This is a binder design problem. The target is an auto-transporter adhesin head GIN domain-containing protein from Polaribacter.

Target sequence: MKSLAYFLLIVAFFASITSCQENGIVFPVKQNIEGDFEVVIDGEVFLTNDVSFTVTNQEITITAIKTETNETLILKVDDFSNASFSLEGDENVASYSIEDSASIDIWTTLNATVSRGNIQFSEINFTNNTVSGTFSFIGRNENLGSSKAFSNGSFSNVPRN

The starting binder, and so the first incumbent: DEEEMKKITIFTIYIQISIMRRIRRRISRLERIKRRVRRSGGNPRRRRYRIRRLERQIRRLRFRLRALAANAMLNIELLLDD

Backbone model:
């Protein structure tokens, strides 16, 4: 169990760093739609258009990035046939990360024993391949012993990656 | 709890890898856009400005990618050095 998980992490890591060619995967030019992603983090606005979602085995992962500040927000839900997801346990998780040259700090709902928040989809558009919805949560950073409140979260017309 | 800390470390690595993949894809897209702008006609001063902006974005993303890779490797080593 551990050995297989570690092996998969190592393989994924090396695959992530080996792209040195221009001949990457060619994606369809249908990505004319730009999504909006915003949330208030402890009173400060996080707003970005650098947002997309992916689907694997009915799991939706929404990733929003602010490259200027090295901030990333990830919303992951399992089985998107539901419209509303409680953020407890390890299947429905929200995470916020900040990184610098030496470290990454993460505030997450991972392994919460009670609900730390909610993600709600208002639209899943199969014609445009976009998702929209709202969210809020309390993330914990166990290493720093701190929490952050993520309020009034929303994402609109987030395109599939 | 040691078991909980291992789960958090594995999740951290997952997050780092996910971000790296996203950054690689974005770099590839920006490189393609840069090639398209370089071949376009029109005002050469405006074209140079657009290319310089794209090059700054690509440099920032490559720096971020290198930093993430180094930190993810450290987390993997910590997990394996149990």
């Amino acid at each position: 169990m551990k050995s297989l998980a570690y092996f998969l992490l190592i393989v994924a890591f090396f695959a992530s760093i080996t792209s040195c060619q221009e001949n990457g995967i060619v994606f369809p030019v249908k990505q004319n739609i730009e999504g909006d992603f915003e949330v208030v983090i402890d009173g400060e606005v996080f707003l970005t258009n650098d947002v997309s979602f992916t689907v694997t085995n009915q799991e939706i992962t929404i990733t929003a990035i602010k490259t200027e500040t090295n901030e990333t927000l990830i919303l992951k839900v399992d089985d998107f046939s539901n419209a509303s997801f409680s953020l407890e346990g390890d299947e429905n998780v929200a995470s916020y990360s900040i990184e610098d040259s030496a470290s990454i700090d993460i505030w997450t709902t991972l392994n919460a024993t009670v609900s730390r928040g909610n993600i709600q989809f208002s639209e899943i558009n199969f014609t445009n391949n976009t998702v929209s919805g709202t969210f809020s949560f309390i993330g914990r950073n166990e290493n720093l012993g701190s929490s952050k409140a993520f309020s009034n979260g929303s994402f609109s017309n987030v395109p599939r990656n | 709890d040691e078991e909980e800390m291992k789960k958090i470390t594995i999740f951290t690595i997952y997050i780092q890898i996910s971000i790296m993949r996203r950054i690689r894809r974005r770099i590839s897209r920006l490189e393609r856009i840069k090639r398209r702008v370089r071949r376009s006609g029109g005002n050469p001063r405006r074209r140079r400005y657009r290319i310089r902006r794209l090059e700054r974005q690509i440099r920032r993303l490559r720096f971020r990618l290198r930093a993430l890779a180094a930190n993810a490797m450290l987390n993997i080593e910590l997990l394996l050095d149990d």

Every structure and every binding effect discussed here comes out of a computation; nothing was measured at the bench.

## R26Y + R64W

True or false: R26Y + R64W would boost the binder's affinity for the target? Position 26 sits on the binder's first helix and 64 on its second. Both arginines are long and positively charged, but the incumbent has no reliable modelled pose, so we can't say what either one touches.

False; predicted affinity goes down. The new tyrosine and tryptophan don't produce a trustworthy pose either, so there are no contacts to explain the drop. The incumbent stays, with both arginines.

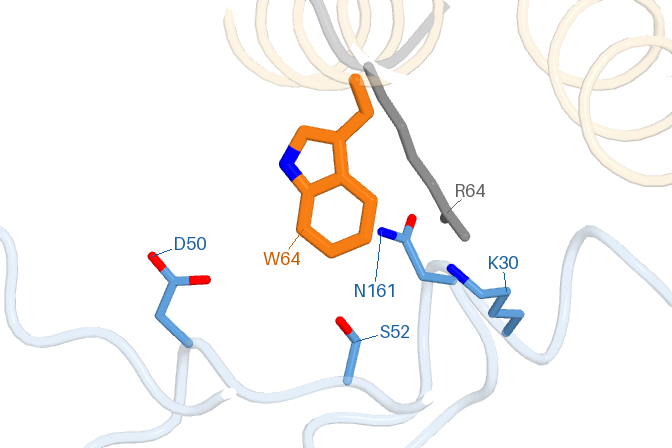
Close-up of R64W with the old binder laid onto the new pose: old side chain gray, new one orange, and the target's K30, D50, S52 and N161 blue. In every panel, a dashed line is a polar contact in that particular model; a bond that most other predictions lack is treated as absent in the text.

## I15V + I33Q

Does the I15V + I33Q variant lose affinity for the target? Both positions are on helix 1, and both isoleucines are greasy. Again, the incumbent's pose is too uncertain to assign them any contacts.

No, it is predicted to gain affinity, and this candidate becomes the incumbent. Now a pose emerges: V15 rests against the target's I74 and I106, while Q33 has no lasting target contact. A plausible reading is that the smaller valine still suits a greasy patch, though we can't separate its effect from that of Q33.

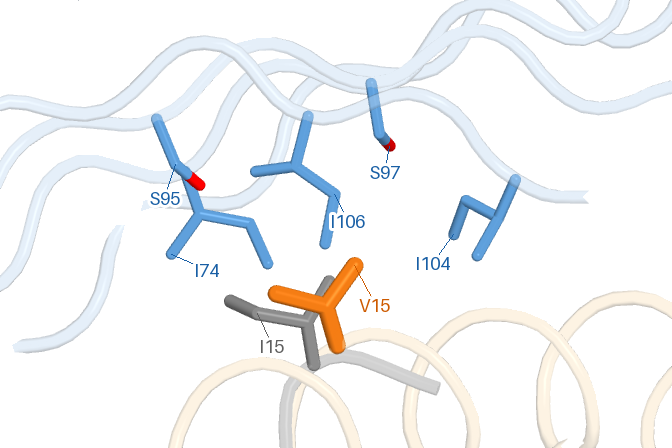
Close-up of I15V beside the target's I74, S95, S97, I104 and I106.

## F11I + R26K + M73V

True or false: the F11I + R26K + M73V variant would outperform the incumbent? On helix 1, F11 lies against the target's V93, S95 and L110, while R26 holds nothing steadily. On helix 2, M73 leans on the target's F13.

False, it is predicted to underperform, and by a wide margin. The reliable pose disappears, and the incumbent stays. Perhaps isoleucine, which has no aromatic ring, can't replace F11, but three swaps came together and any of them may share the blame.

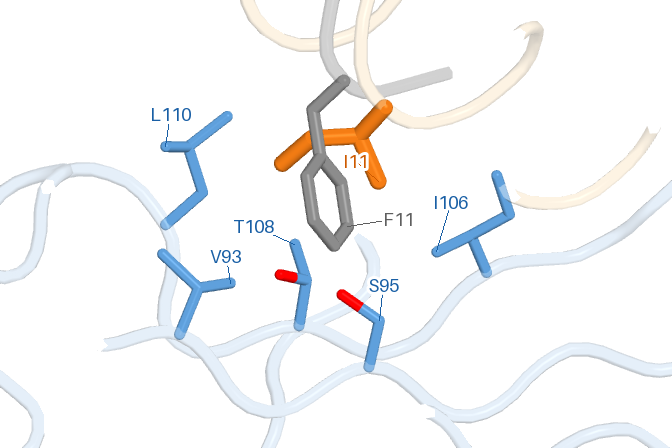
Close-up of F11I beside the target's V93, S95, I106, T108 and L110.

## R26Y + R36E + N71M

Could R26Y + R36E + N71M cost the binder some of its grip on the target? R26 and R36, both on helix 1, have no lasting target contact. N71, on helix 2, only grazes the target's I104.

No, the predicted grip tightens, and all three swaps are carried forward. Y26 now hydrogen-bonds to the target's D50 and also lies against T67. M71 nestles against A102 and S103, while E36 stays free of the target. Longer, greasier methionine probably covers more surface than asparagine did, but the gain belongs to the trio. Notice that R26Y has now appeared in both a losing and a winning candidate.

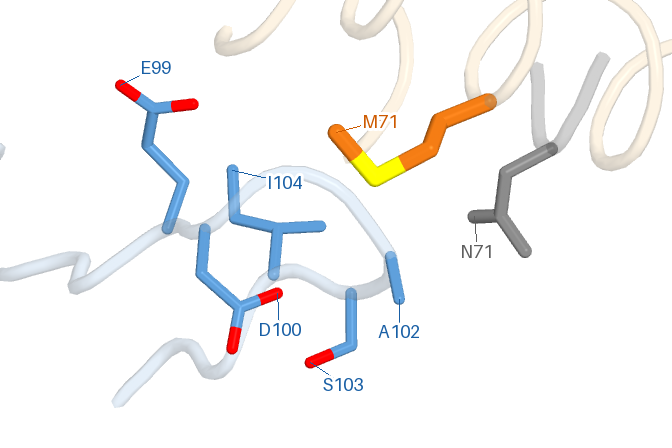
Close-up of N71M beside the target's E99, D100, A102, S103 and I104.

## K6Q + F11L + R24Q

Predict the consequence of K6Q + F11L + R24Q for target engagement. All three are on helix 1. K6 has no steady partner, F11 still covers the target's V93, S95 and L110, and R24's side chain hydrogen-bonds to the backbone of the target's S16.

Probably much weaker engagement. No dependable pose survives, so the incumbent stays. Leucine is greasy like phenylalanine but lacks the ring, which may matter here. Losing R24's charged, hydrogen-bonding side chain could matter too, and this candidate can't tell us which.

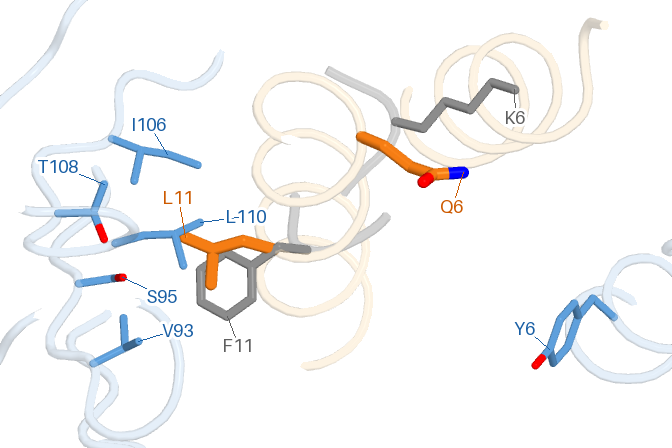
Close-up of F11L and K6Q beside the target's Y6, V93, S95, I106, T108 and L110.

## I8K + F11L

True or false: I8K + F11L would boost the binder's affinity for the target? I8, near the start of helix 1, brushes the target's L110 and N111. F11 makes its usual contacts with V93, S95 and L110.

False; predicted affinity goes down sharply, and the pose is lost once more. The incumbent is unchanged. Lysine puts a charge where a greasy side chain sat beside L110, a likely mismatch, but F11L is here again and the two aren't separated.

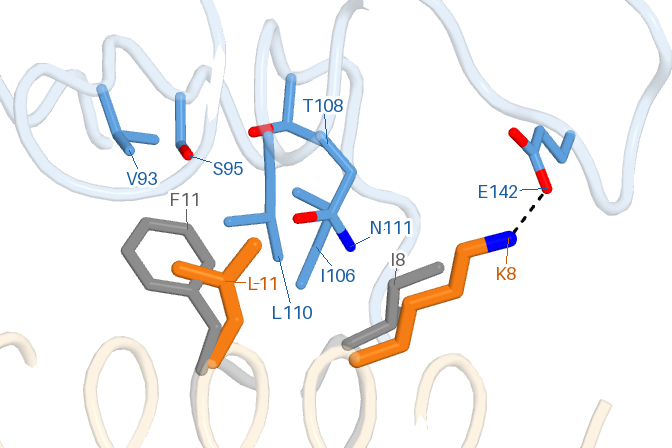
Close-up of F11L and I8K beside the target's V93, S95, I106, T108, L110, N111 and E142.

## K6S + I8L + L79N

Does the K6S + I8L + L79N variant lose affinity for the target? K6 and L79, the latter near the end of helix 2, have no lasting target contact. I8 brushes L110 and N111.

Yes, affinity is predicted to be lost, and the incumbent stays. Yet look at the contacts: S6 hydrogen-bonds to the target's K2, L8 settles on L110, and N79 both hydrogen-bonds to and lies against Y6. The binder's I10 also reaches Y6, while its I13 and I17 reach L9. These gains don't explain the loss. Added contacts, then, are no guarantee of a better prediction.

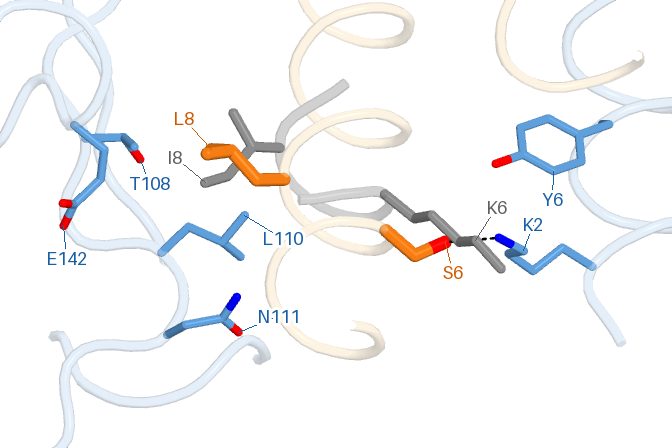
Close-up of I8L and K6S beside the target's K2, Y6, T108, L110, N111 and E142.

## E4K + Y14F

True or false: the E4K + Y14F variant would outperform the incumbent? At the start of helix 1, E4 lies against the target's N111 and hydrogen-bonds to it through its own backbone. Further along, Y14 hydrogen-bonds to T61 and covers I74 and K76.

True, it is predicted to outperform it, and both swaps are kept. K4 merely grazes N111. F14 gives up the hydrogen bond but still lies against T61 and K76, and the binder's R22 now reaches T63. Perhaps the aromatic ring at 14 matters more than its hydroxyl, though E4K may have contributed.

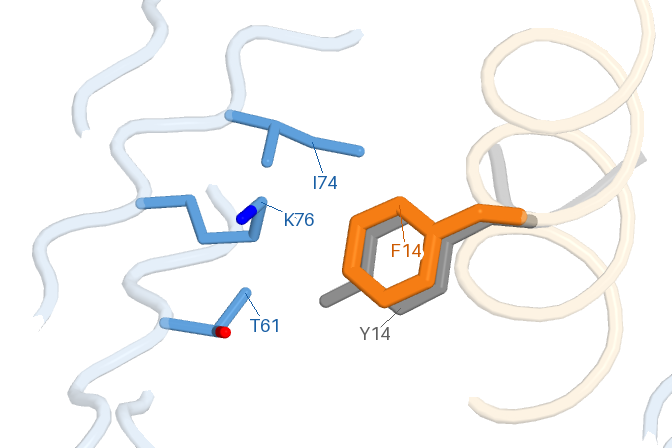
Close-up of Y14F beside the target's T61, I74 and K76.

## R25S + R35E + Y49R

Could R25S + R35E + Y49R cost the binder some of its grip on the target? R25, on helix 1, hydrogen-bonds to the target's N161 and lies against it. R35, on the same helix, and Y49, on helix 2, touch nothing steadily.

No, the predicted grip tightens, and the trio is carried forward. S25 hardly meets N161, and E35 and R49 remain without target partners. Elsewhere, the binder's L61 settles on T67. That is a modest gain to set against a lost hydrogen bond, so the contacts leave the improvement largely unexplained.

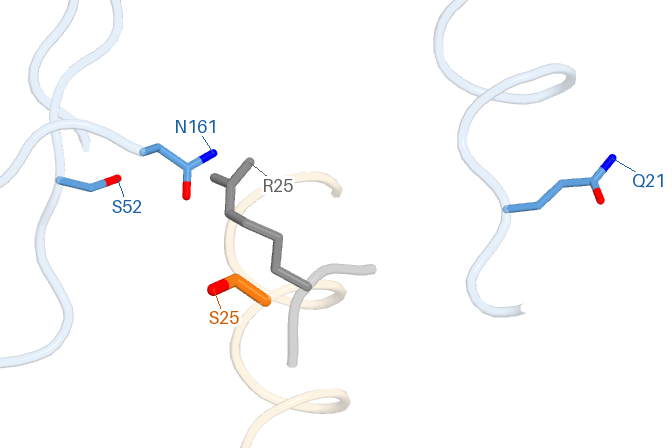
Close-up of R25S beside the target's Q21, S52 and N161.

## S18N + I19T

Predict the consequence of S18N + I19T for target engagement. These neighbors sit midway along helix 1. S18 grazes the target's T63 and I74, and I19 lies against T72.

Probably stronger engagement; both swaps join the incumbent. N18 now rests firmly on T63, and T19 hydrogen-bonds to T72. The binder's R21 also gains N161, while V15 lets go of I106. The likely reason is matched polarity: these side chains face threonines, which can hydrogen-bond as well as pack.

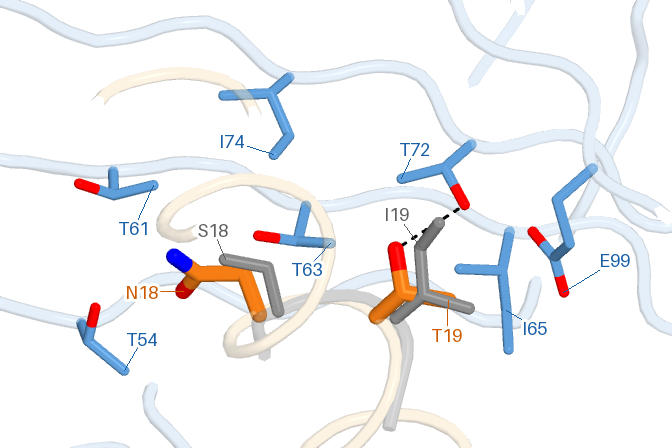
Close-up of I19T and S18N beside the target's T54, T61, T63, I65, T72, I74 and E99.

## F11H + R50I + R53Q

True or false: F11H + R50I + R53Q would boost the binder's affinity for the target? F11 still covers V93, S95 and L110. R50 and R53, on helix 2, have no steady target contact.

False; predicted affinity stays about level, and the incumbent keeps its place. H11 hydrogen-bonds to S95 and stays against S95 and L110, but loses V93. I50 and Q53 remain unengaged, while the binder's K7 moves against D90. Histidine keeps an aromatic ring and adds polarity, which may be why this swap is tolerated.

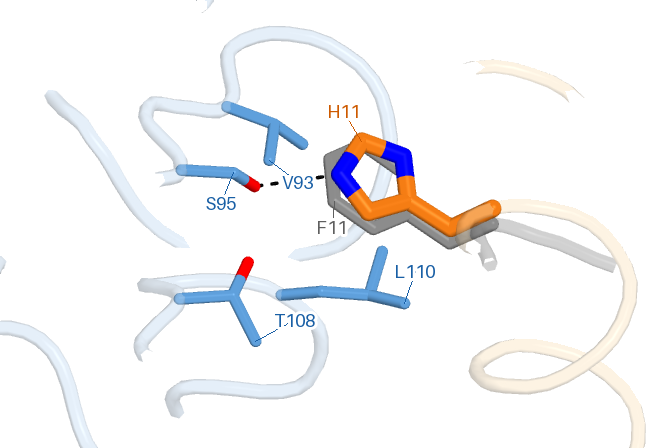
Close-up of F11H beside the target's V93, S95, T108 and L110.

## R53Q + Q57E

Does the R53Q + Q57E variant lose affinity for the target? Both residues are on helix 2, and neither has a lasting contact with the target.

No, affinity is predicted to be preserved, more or less, so the incumbent stays. Q53 still touches nothing steadily, and E57 only skims T67. Little changes at the interface, which fits the flat result.

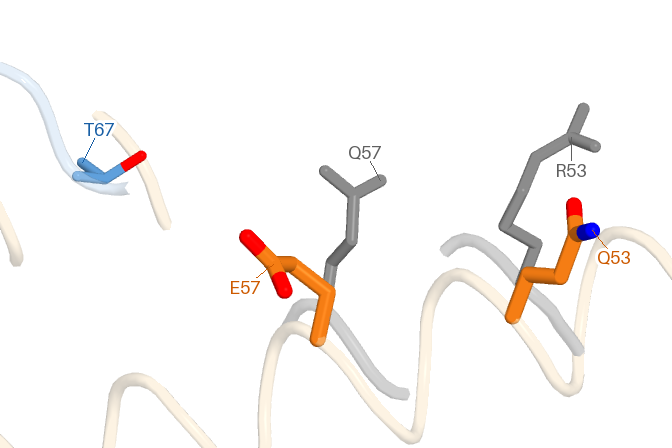
Close-up of Q57E and R53Q beside the target's T67.

## A69Y + A72S + L79R

True or false: the A69Y + A72S + L79R variant would outperform the incumbent? All three are on helix 2. A69 and A72 sit against the target's F13, and L79 now lies against its Y6.

False, it is predicted to underperform, and the incumbent stays. Y69 and S72 meet the target's F14 instead of F13, and R79 finds no steady partner. On helix 1, the binder's I13 reaches the target's I10, and its I17 reaches the target's own I17. Tyrosine is far bulkier than alanine, so it may have forced this rearrangement, but the other two swaps could also contribute.

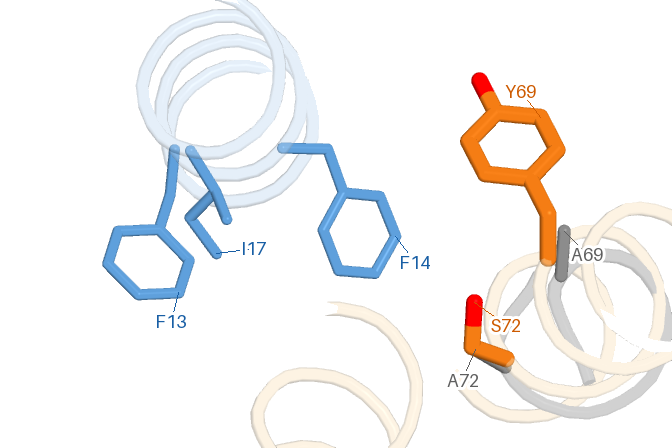
Close-up of A69Y and A72S beside the target's F13, F14 and I17.

## I13K + R21A + A72Q

Could I13K + R21A + A72Q cost the binder some of its grip on the target? On helix 1, I13 lies against the target's L9 and R21 against N161. On helix 2, A72 sits against F13.

Yes, the predicted grip loosens severely. The reliable pose is gone, and the incumbent stays. A charged lysine facing greasy L9 is a likely problem, as is bulkier, polar glutamine beside F13. Their separate shares, and that of R21A, are unknown.

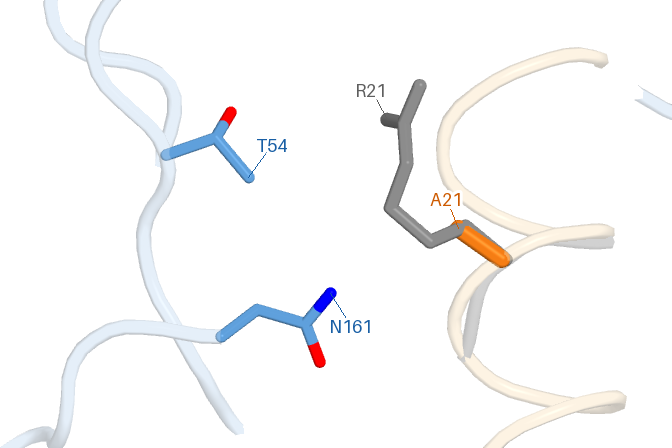
Close-up of R21A, with the variant laid onto the earlier design's pose, beside the target's T54 and N161.

## S25V + R50I

Predict the consequence of S25V + R50I for target engagement. Neither S25, on helix 1, nor R50, on helix 2, has a steady target contact.

Probably no real change in engagement, so the incumbent stays. V25 brushes N161, and I50 remains free. Nearby, Y26 gains contact with D50 while R22 loses its salt bridge to that same residue, a trade that may roughly cancel.

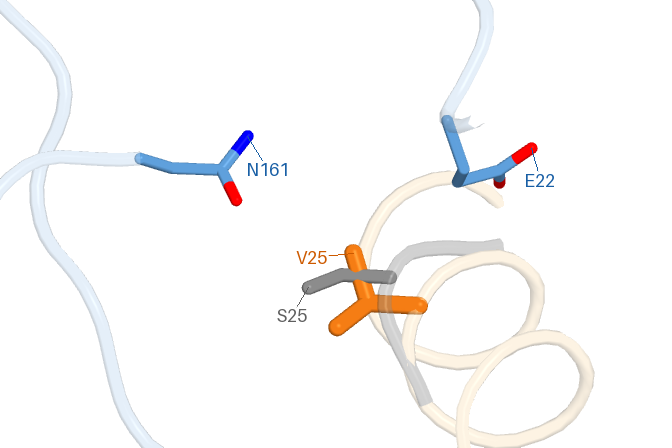
Close-up of S25V beside the target's E22 and N161.

## What this target wants

The best design overall is the incumbent that came out of S18N + I19T, predicted to be far better than the start: DEEKMKKITIFTIFVQINTMRRIRSYISRLERQKEEVRRSGGNPRRRRRRIRRLERQIRRLRFRLRALAAMAMLNIELLLDD

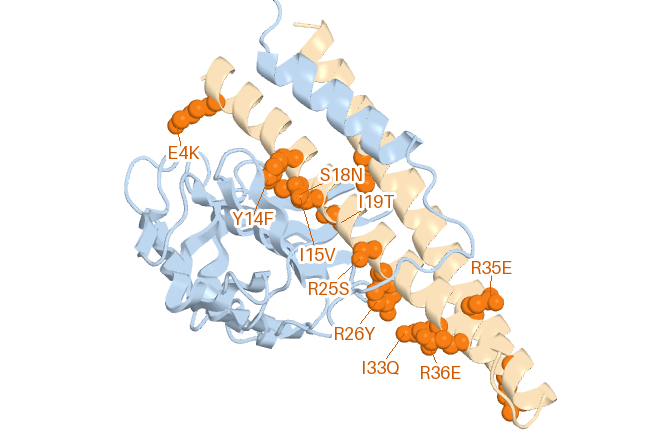
The whole final complex, with the target pale blue, the binder pale orange, and side chains that differ from the start shown as orange spheres.

The predictions favor a greasy core. On helix 1, I10, I13 and I17 meet the target's Y6, L9, A12 and F13; on helix 2, A69, A72, M73, I76 and L79 meet Y6, I10 and F13. Keep 69 and 72 small, and keep charge away from 13 and 79: every candidate that changed these positions fared worse, though always with companions.

At 11, favor an aromatic side chain. Candidates with isoleucine or leucine there did far worse, while the one with histidine held level. At 14, phenylalanine serves well.

Beside the target's threonines, polar side chains fit: N18 by T63, T19 by T72. Near its acids, positive charge fits: K7 with D90, R22 and R29 with D50, R64 with E99. R24, bonded to the backbone of S16, also looks worth keeping.

Positions 50, 53 and 57 look tolerant, and are better places to vary than the core. All of this is what the predictions favor, and still awaits an experiment.